The starting design is a nanobody against a DUF1059 domain-containing protein from Chloroflexota, and it holds the target with CDR3, CDR2 and one face of its framework.

Target sequence: MVRFVRCNALLSLALDASGKGCRYVAKGDSDDDVLKDMSSHLESVHGVDPSGQKETILASTKTHGS

Starting nanobody, numbered sequentially along the chain: QVQLQESGGGLVQAGGSLRLSCAASGGDDELTTMAWFRQAPGKAREFAAGIRVDDGSTDYEDSVKGRFTISRDNAKNTMYLQMNSLKPEDTAVYYCAALYRGRKYDGGKRRGRIYWGKGTQVTVSS

The predicted pose of the binder on its target:
């Protein structure tokens, strides 16, 4: 079962390195994997502190095909 | 410490209107973006509408375009969501979100932090 969350579900107007809307999708077989993936993305790409965002990331996470 | 306070939720008949407010207070960093998200029962939280502080640009999720209007009062750090032509599928908890960024002083990058309100319930009945 694949869980995922899109970056724009958290940062609706964030821009990627090319100046376009961020289309990143964090994925994993568990919520922990998705959390690690999105936290790393928020910090490294957007400079956003992921601490304190666990509940929000998980609340925005969907199951693939749903 | 940044605080976000939503208000304006409630029960409304389909076809009706509501206006949500989100007041931002506290903190020393620069407020750069505000947005509304919503979470319907049993569903994931989803973006609904957002506004950039610097140029006033807006974005809307497709299902609310033409019915919802986001706006901001520059003098008050308060964001509004005007919701018209409401449908039962708009029923959700609506969350205010705000992105703050620090200043660049030492050639480093501006650190961002997302803050969330506690949510306000909107219920649309037929």

CDR3 follows the target's Glu43 to Gln53 stretch. Its Arg111 and Arg113 form salt bridges with target Glu43 and Asp49, while Leu99 and Ile114 rest against target Leu11. CDR2 meets the target's Leu13 loop, and framework residues Phe37, Ala44, Arg45 and Trp116 lie along neighbouring helices. All structures and binding effects here, however plausible, are computed and have not been measured. Each variant is built on the best design so far, called the reference.

Carrying Gly50Thr, Ile51Lys and Arg101Tyr, the complex is predicted to be about as stable as the reference. Thr50 fits closer to target Ser12 and Leu13, Lys51 stays peripheral, and Tyr101 preserves arginine's hydrogen bond to the target's His46 backbone. Binder Phe47 loses target Ser12, so gains and losses may cancel.

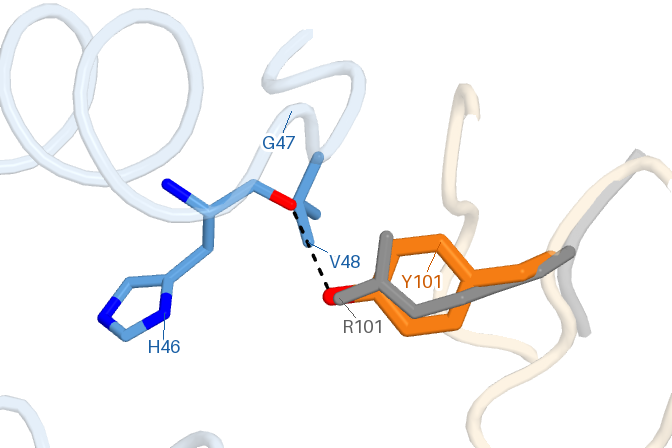
Arg101Tyr beside target His46, Gly47 and Val48, with the old side chain gray, the new one orange and target residues blue. These views use one predicted model apiece and draw its polar contacts as dashes; only those that persist from model to model count as bonds in the text.

The Arg52Pro variant roughly matches the reference in predicted binding. Proline gives up arginine's contact with target Leu13, while binder Arg101 gains a salt bridge to target Asp16. The lost contact is probably either minor or compensated.

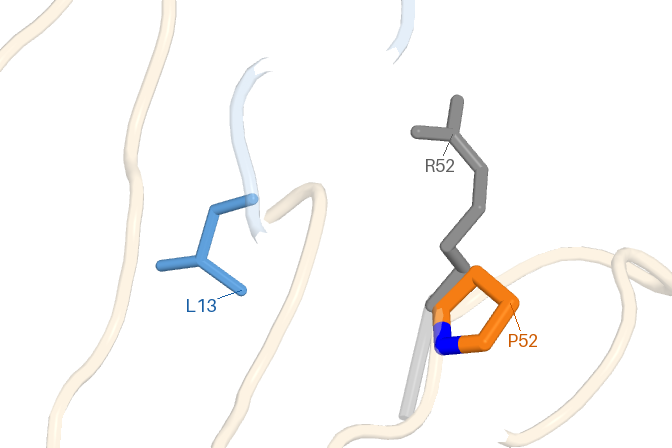
Arg52Pro near target Leu13.

Predicted binding with Leu99Lys, Arg111Phe and Ile114Val falls far behind the reference. The variant cannot be placed reliably, so only the old contacts offer clues. The set puts a charge where leucine met target Leu11, removes the salt bridge to target Glu43, and shortens a side chain touching target Leu11 and Val48. Any of these could be costly.

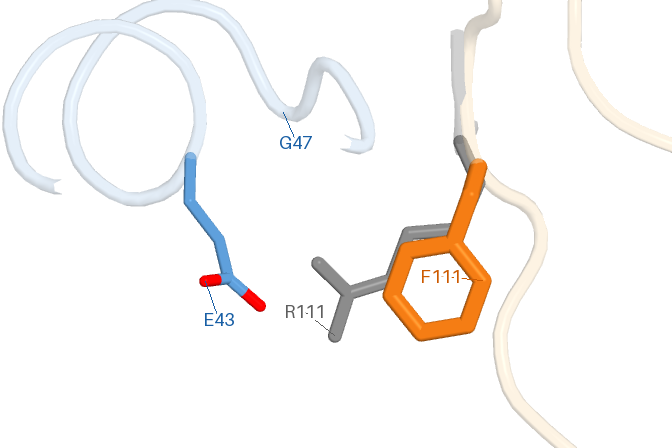
Arg111Phe overlaid on the reference pose, with target Glu43 and Gly47.

With Gly112Lys, the modelled complex appears as stable as the reference. This CDR3 position bonds backbone to backbone with target Gly47 and Asp49, which lysine still does while also touching target Val48. Binder Leu99 and Arg101 lose their contacts, perhaps offsetting that addition.

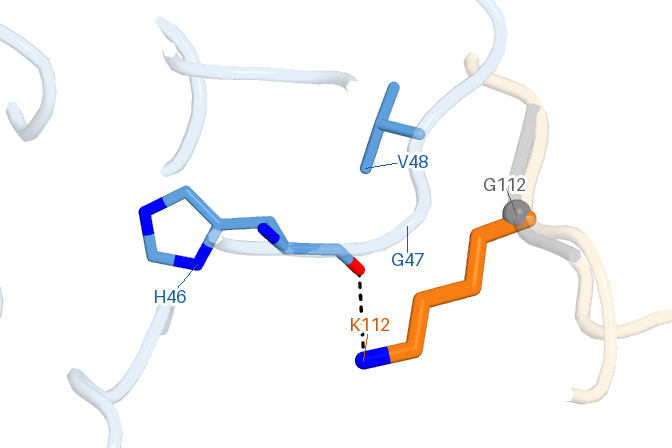
Gly112Lys beside target His46, Gly47 and Val48.

The Gly112Val variant is predicted to underperform the reference. Valine retains the backbone bonds and leans against target Gly47 and Val48, but binder Arg101 loses its hydrogen bond. Lysine caused that loss too, so the contacts do not explain the difference. Branching close to the backbone may suit this spot less than a flexible chain.

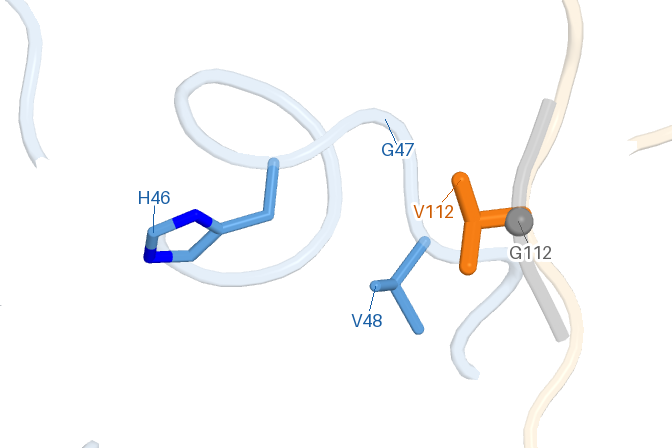
Gly112Val beside target His46, Gly47 and Val48.

Computed binding by the Arg110Gly variant resembles that of the reference. Both residues merely graze target Gly47, suggesting that this CDR3 side chain contributes little.

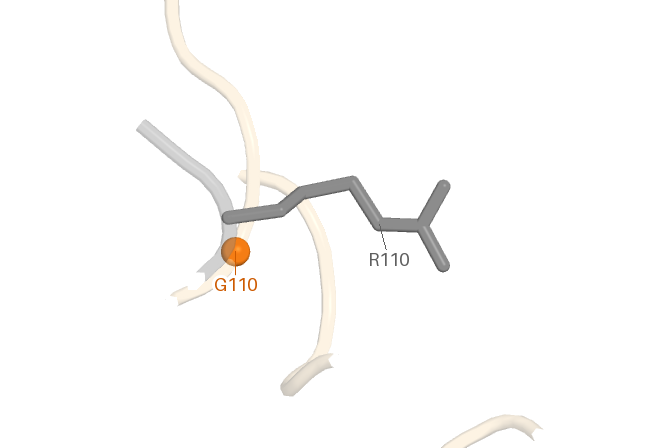
Arg110Gly, with no target residue close enough to draw.

Carrying Ser57Tyr, the complex is predicted to be more stable than the reference. Serine in CDR2 hardly reaches target Leu13, whereas tyrosine settles against it as binder Arg52 withdraws. A broad aromatic ring plausibly covers this hydrophobic side chain better. This variant becomes the reference.

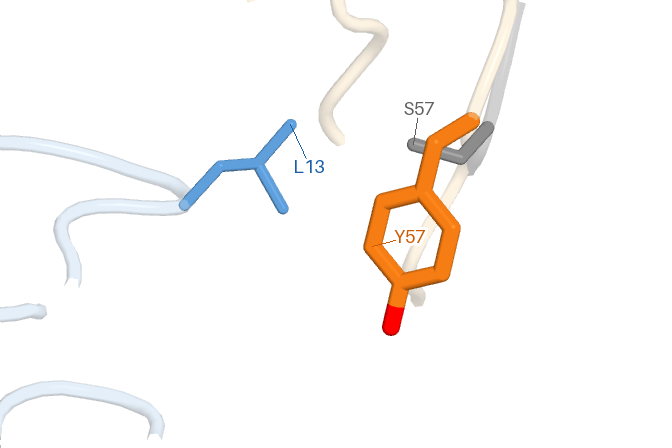
Ser57Tyr next to target Leu13.

The set Tyr57Leu, Arg101Leu and Arg110Lys underperforms the new reference in the predictions. Leu57 still meets target Leu13, but Leu101 cannot hydrogen-bond through its side chain to target His46, and Lys110 sits clear of the target. Losing the ring, the bond or both could be responsible.

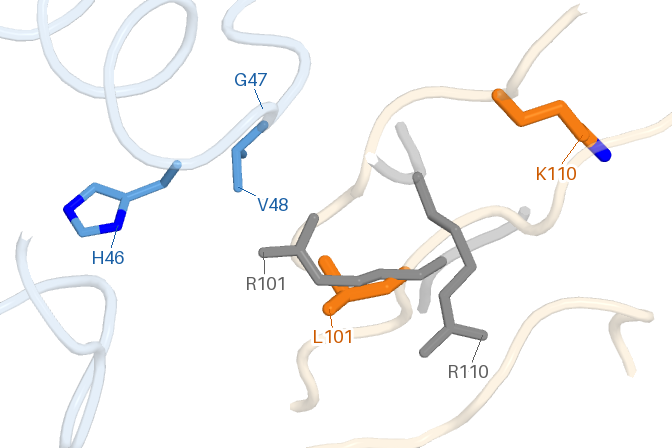
Arg101Leu and Arg110Lys, with target His46, Gly47 and Val48.

Predicted binding by the Arg101Thr variant trails that of the reference. The bond to the target's His46 backbone disappears with nothing in its place. Threonine can donate a hydrogen bond but is probably too short to reach.

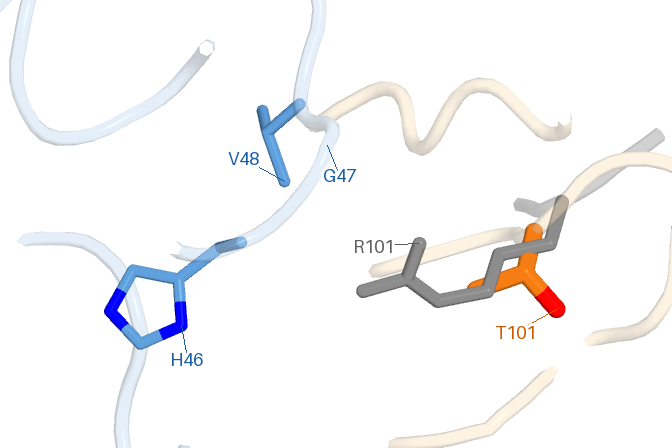
Arg101Thr near target His46, Gly47 and Val48.

With Thr33Ala, Ala35Arg and Lys109Tyr, the modelled complex appears less stable than the reference. In CDR1, Ala33 loses a light touch on target Ser12 and Leu13, while Arg35 hydrogen-bonds to the backbone of target Leu11 and Ser12. Tyr109 brushes target Val45. The added contacts do not explain the decline, though burying arginine's charge beside a hydrophobic patch could cost more than its bonds return.

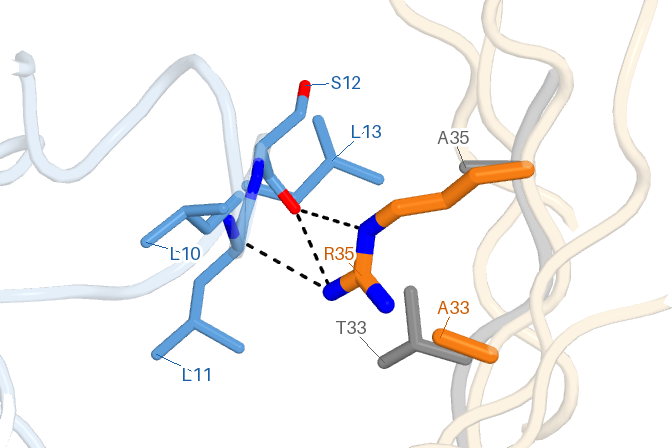
Ala35Arg and Thr33Ala beside target Leu10 through Leu13.

Together, Arg52Tyr, Arg101Ile and Lys109Arg are predicted to underperform the reference by a wide margin. No dependable binding arrangement emerges. Isoleucine cannot supply arginine's bond to target His46, but the changes at 52 and 109, previously marginal positions, may share responsibility.

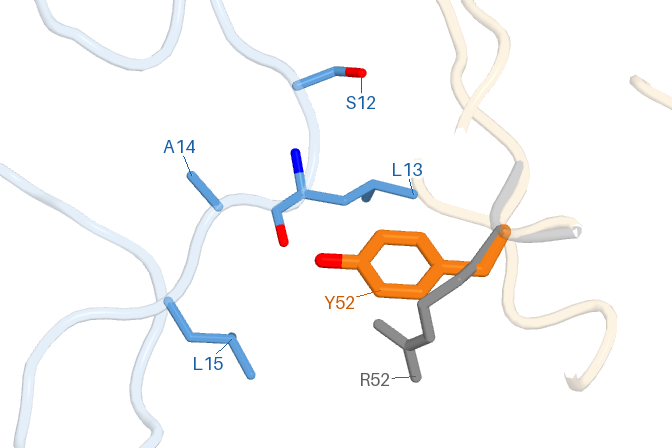
Arg52Tyr overlaid on the reference pose, with target Ser12 through Leu15.

Computed binding with Arg52Glu, Asp59Glu and Arg113Lys lags far behind the reference. Its placement is too uncertain to read contacts from. The set makes CDR2 more negative near target Leu13 and alters the salt-bridge partner of target Asp49, and these effects cannot be separated.

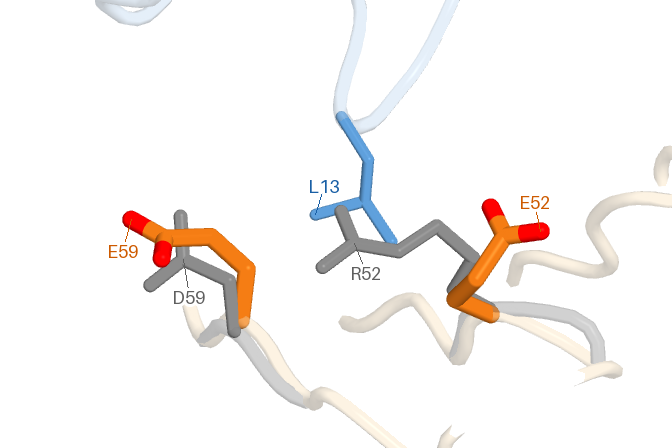
Asp59Glu and Arg52Glu overlaid on the reference pose, near target Leu13.

Carrying Arg101Ala, the complex is predicted to be less stable than the reference. Like threonine, alanine loses the bond to target His46, reinforcing the inference that this position needs both reach and a donor.

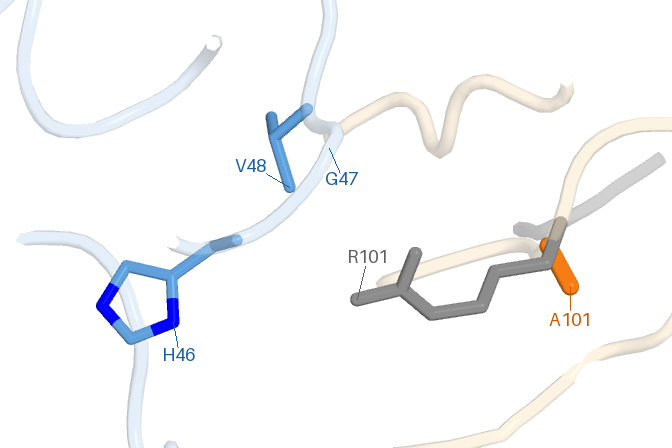
Arg101Ala near target His46, Gly47 and Val48.

The set Gly50Ser, Leu99Ala and Gly112Phe heavily underperforms the reference in predicted binding. Ser50 is out of contact and Ala99 no longer reaches target Leu11. Phe112 keeps the backbone bonds and touches target Val48, but binder Asp59 and Arg101 lose their contacts. A hydrophobic gap and crowding in CDR3 are both possible causes.

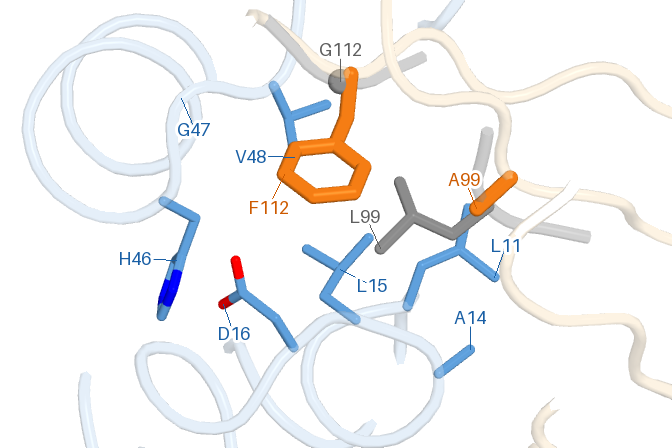
Gly112Phe and Leu99Ala, with target residues including Leu11, His46, Gly47 and Val48.

Predicted binding with Ala97Asn, Lys109Arg and Arg113Tyr surpasses that of the reference. Asn97 edges toward target Leu10 and Ser12, and Arg109 newly bonds to the target's Val45 backbone and rests against its Gly47. Tyr113 lies against target Asp49 in place of the salt bridge, while binder Phe37 and Ile114 extend their packing. A closer overall fit may explain the gain, and all three substitutions enter the reference.

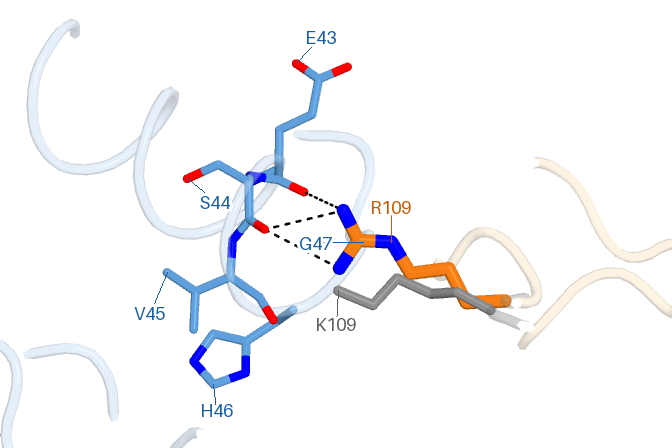
Lys109Arg beside target Glu43 through Gly47.

With Met34Leu, Ile51Met and Arg101Tyr, the modelled complex appears as stable as this reference. Leu34 and Met51 only skim target Ser12 and Leu13, respectively, and binder Arg109 slips off target Gly47. Tyr101 again keeps the bond to target His46, consistent with a long donor being sufficient.

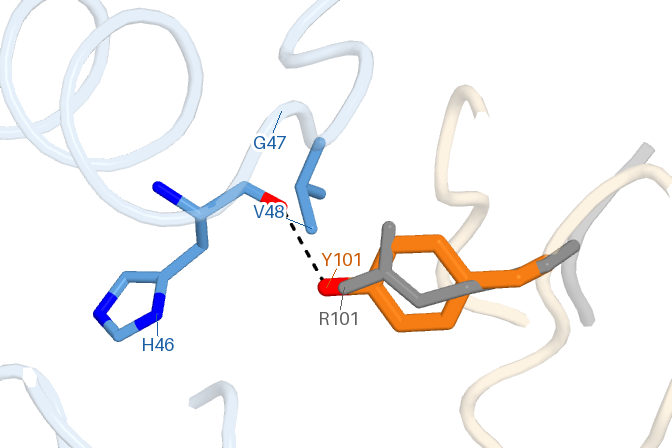
Arg101Tyr beside target His46, Gly47 and Val48.

The Arg109Lys reversion is predicted to roughly match the reference. Lysine loses the contacts with target Val45 and Gly47 and just brushes target Ser44. Those contacts therefore seem dispensable, which points to Ala97Asn, Arg113Tyr or both as the source of the earlier gain.

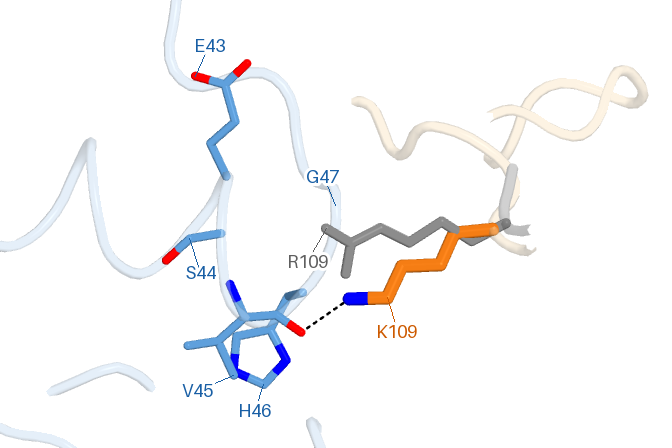
Arg109Lys beside target Glu43 through Gly47.

The best design overall carries Ser57Tyr, Ala97Asn, Lys109Arg and Arg113Tyr. Its predicted binding is far better than that of the starting design, although the modelled interface is only moderately certain.

Final nanobody: QVQLQESGGGLVQAGGSLRLSCAASGGDDELTTMAWFRQAPGKAREFAAGIRVDDGYTDYEDSVKGRFTISRDNAKNTMYLQMNSLKPEDTAVYYCNALYRGRKYDGGRRRGYIYWGKGTQVTVSS

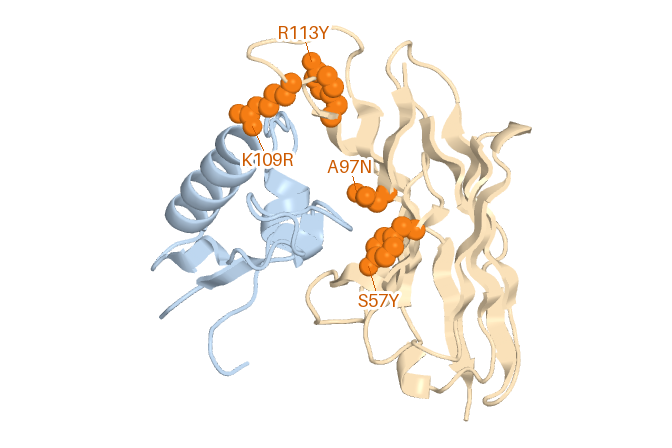
The whole final complex, with the target pale blue, the binder pale orange and side chains that differ from the start as orange spheres.

Against this target, the predictions favor hydrophobic cover for its Leu11 and Leu13, combined with hydrogen bonds to its backbone from His46 to Asp49. The clearest individual choices are tyrosine at binder position 57, over target Leu13, and a long donor such as arginine or tyrosine at 101, reaching target His46. Asn97 and Tyr113 are best kept together. Position 112 bonds through its backbone and accepts glycine or lysine, while 109 and 110 show some freedom.

The final model also relies on binder Leu99 and Ile114 against target Leu11, and on Arg111 pairing with target Glu43 and Asp49, though none was substituted alone. The framework supplies Phe37 against target Ala9 and Leu10, Arg45 at target Ala59, Glu46 opposite target Lys62, and Trp116 at target Gln53 and Thr56, all untested by substitution.

The predictions disfavor short side chains at 101 and valine at 112. Less directly, they argue against shrinking or charging Leu99, placing arginine at 35, or making CDR2 more acidic near target Leu13.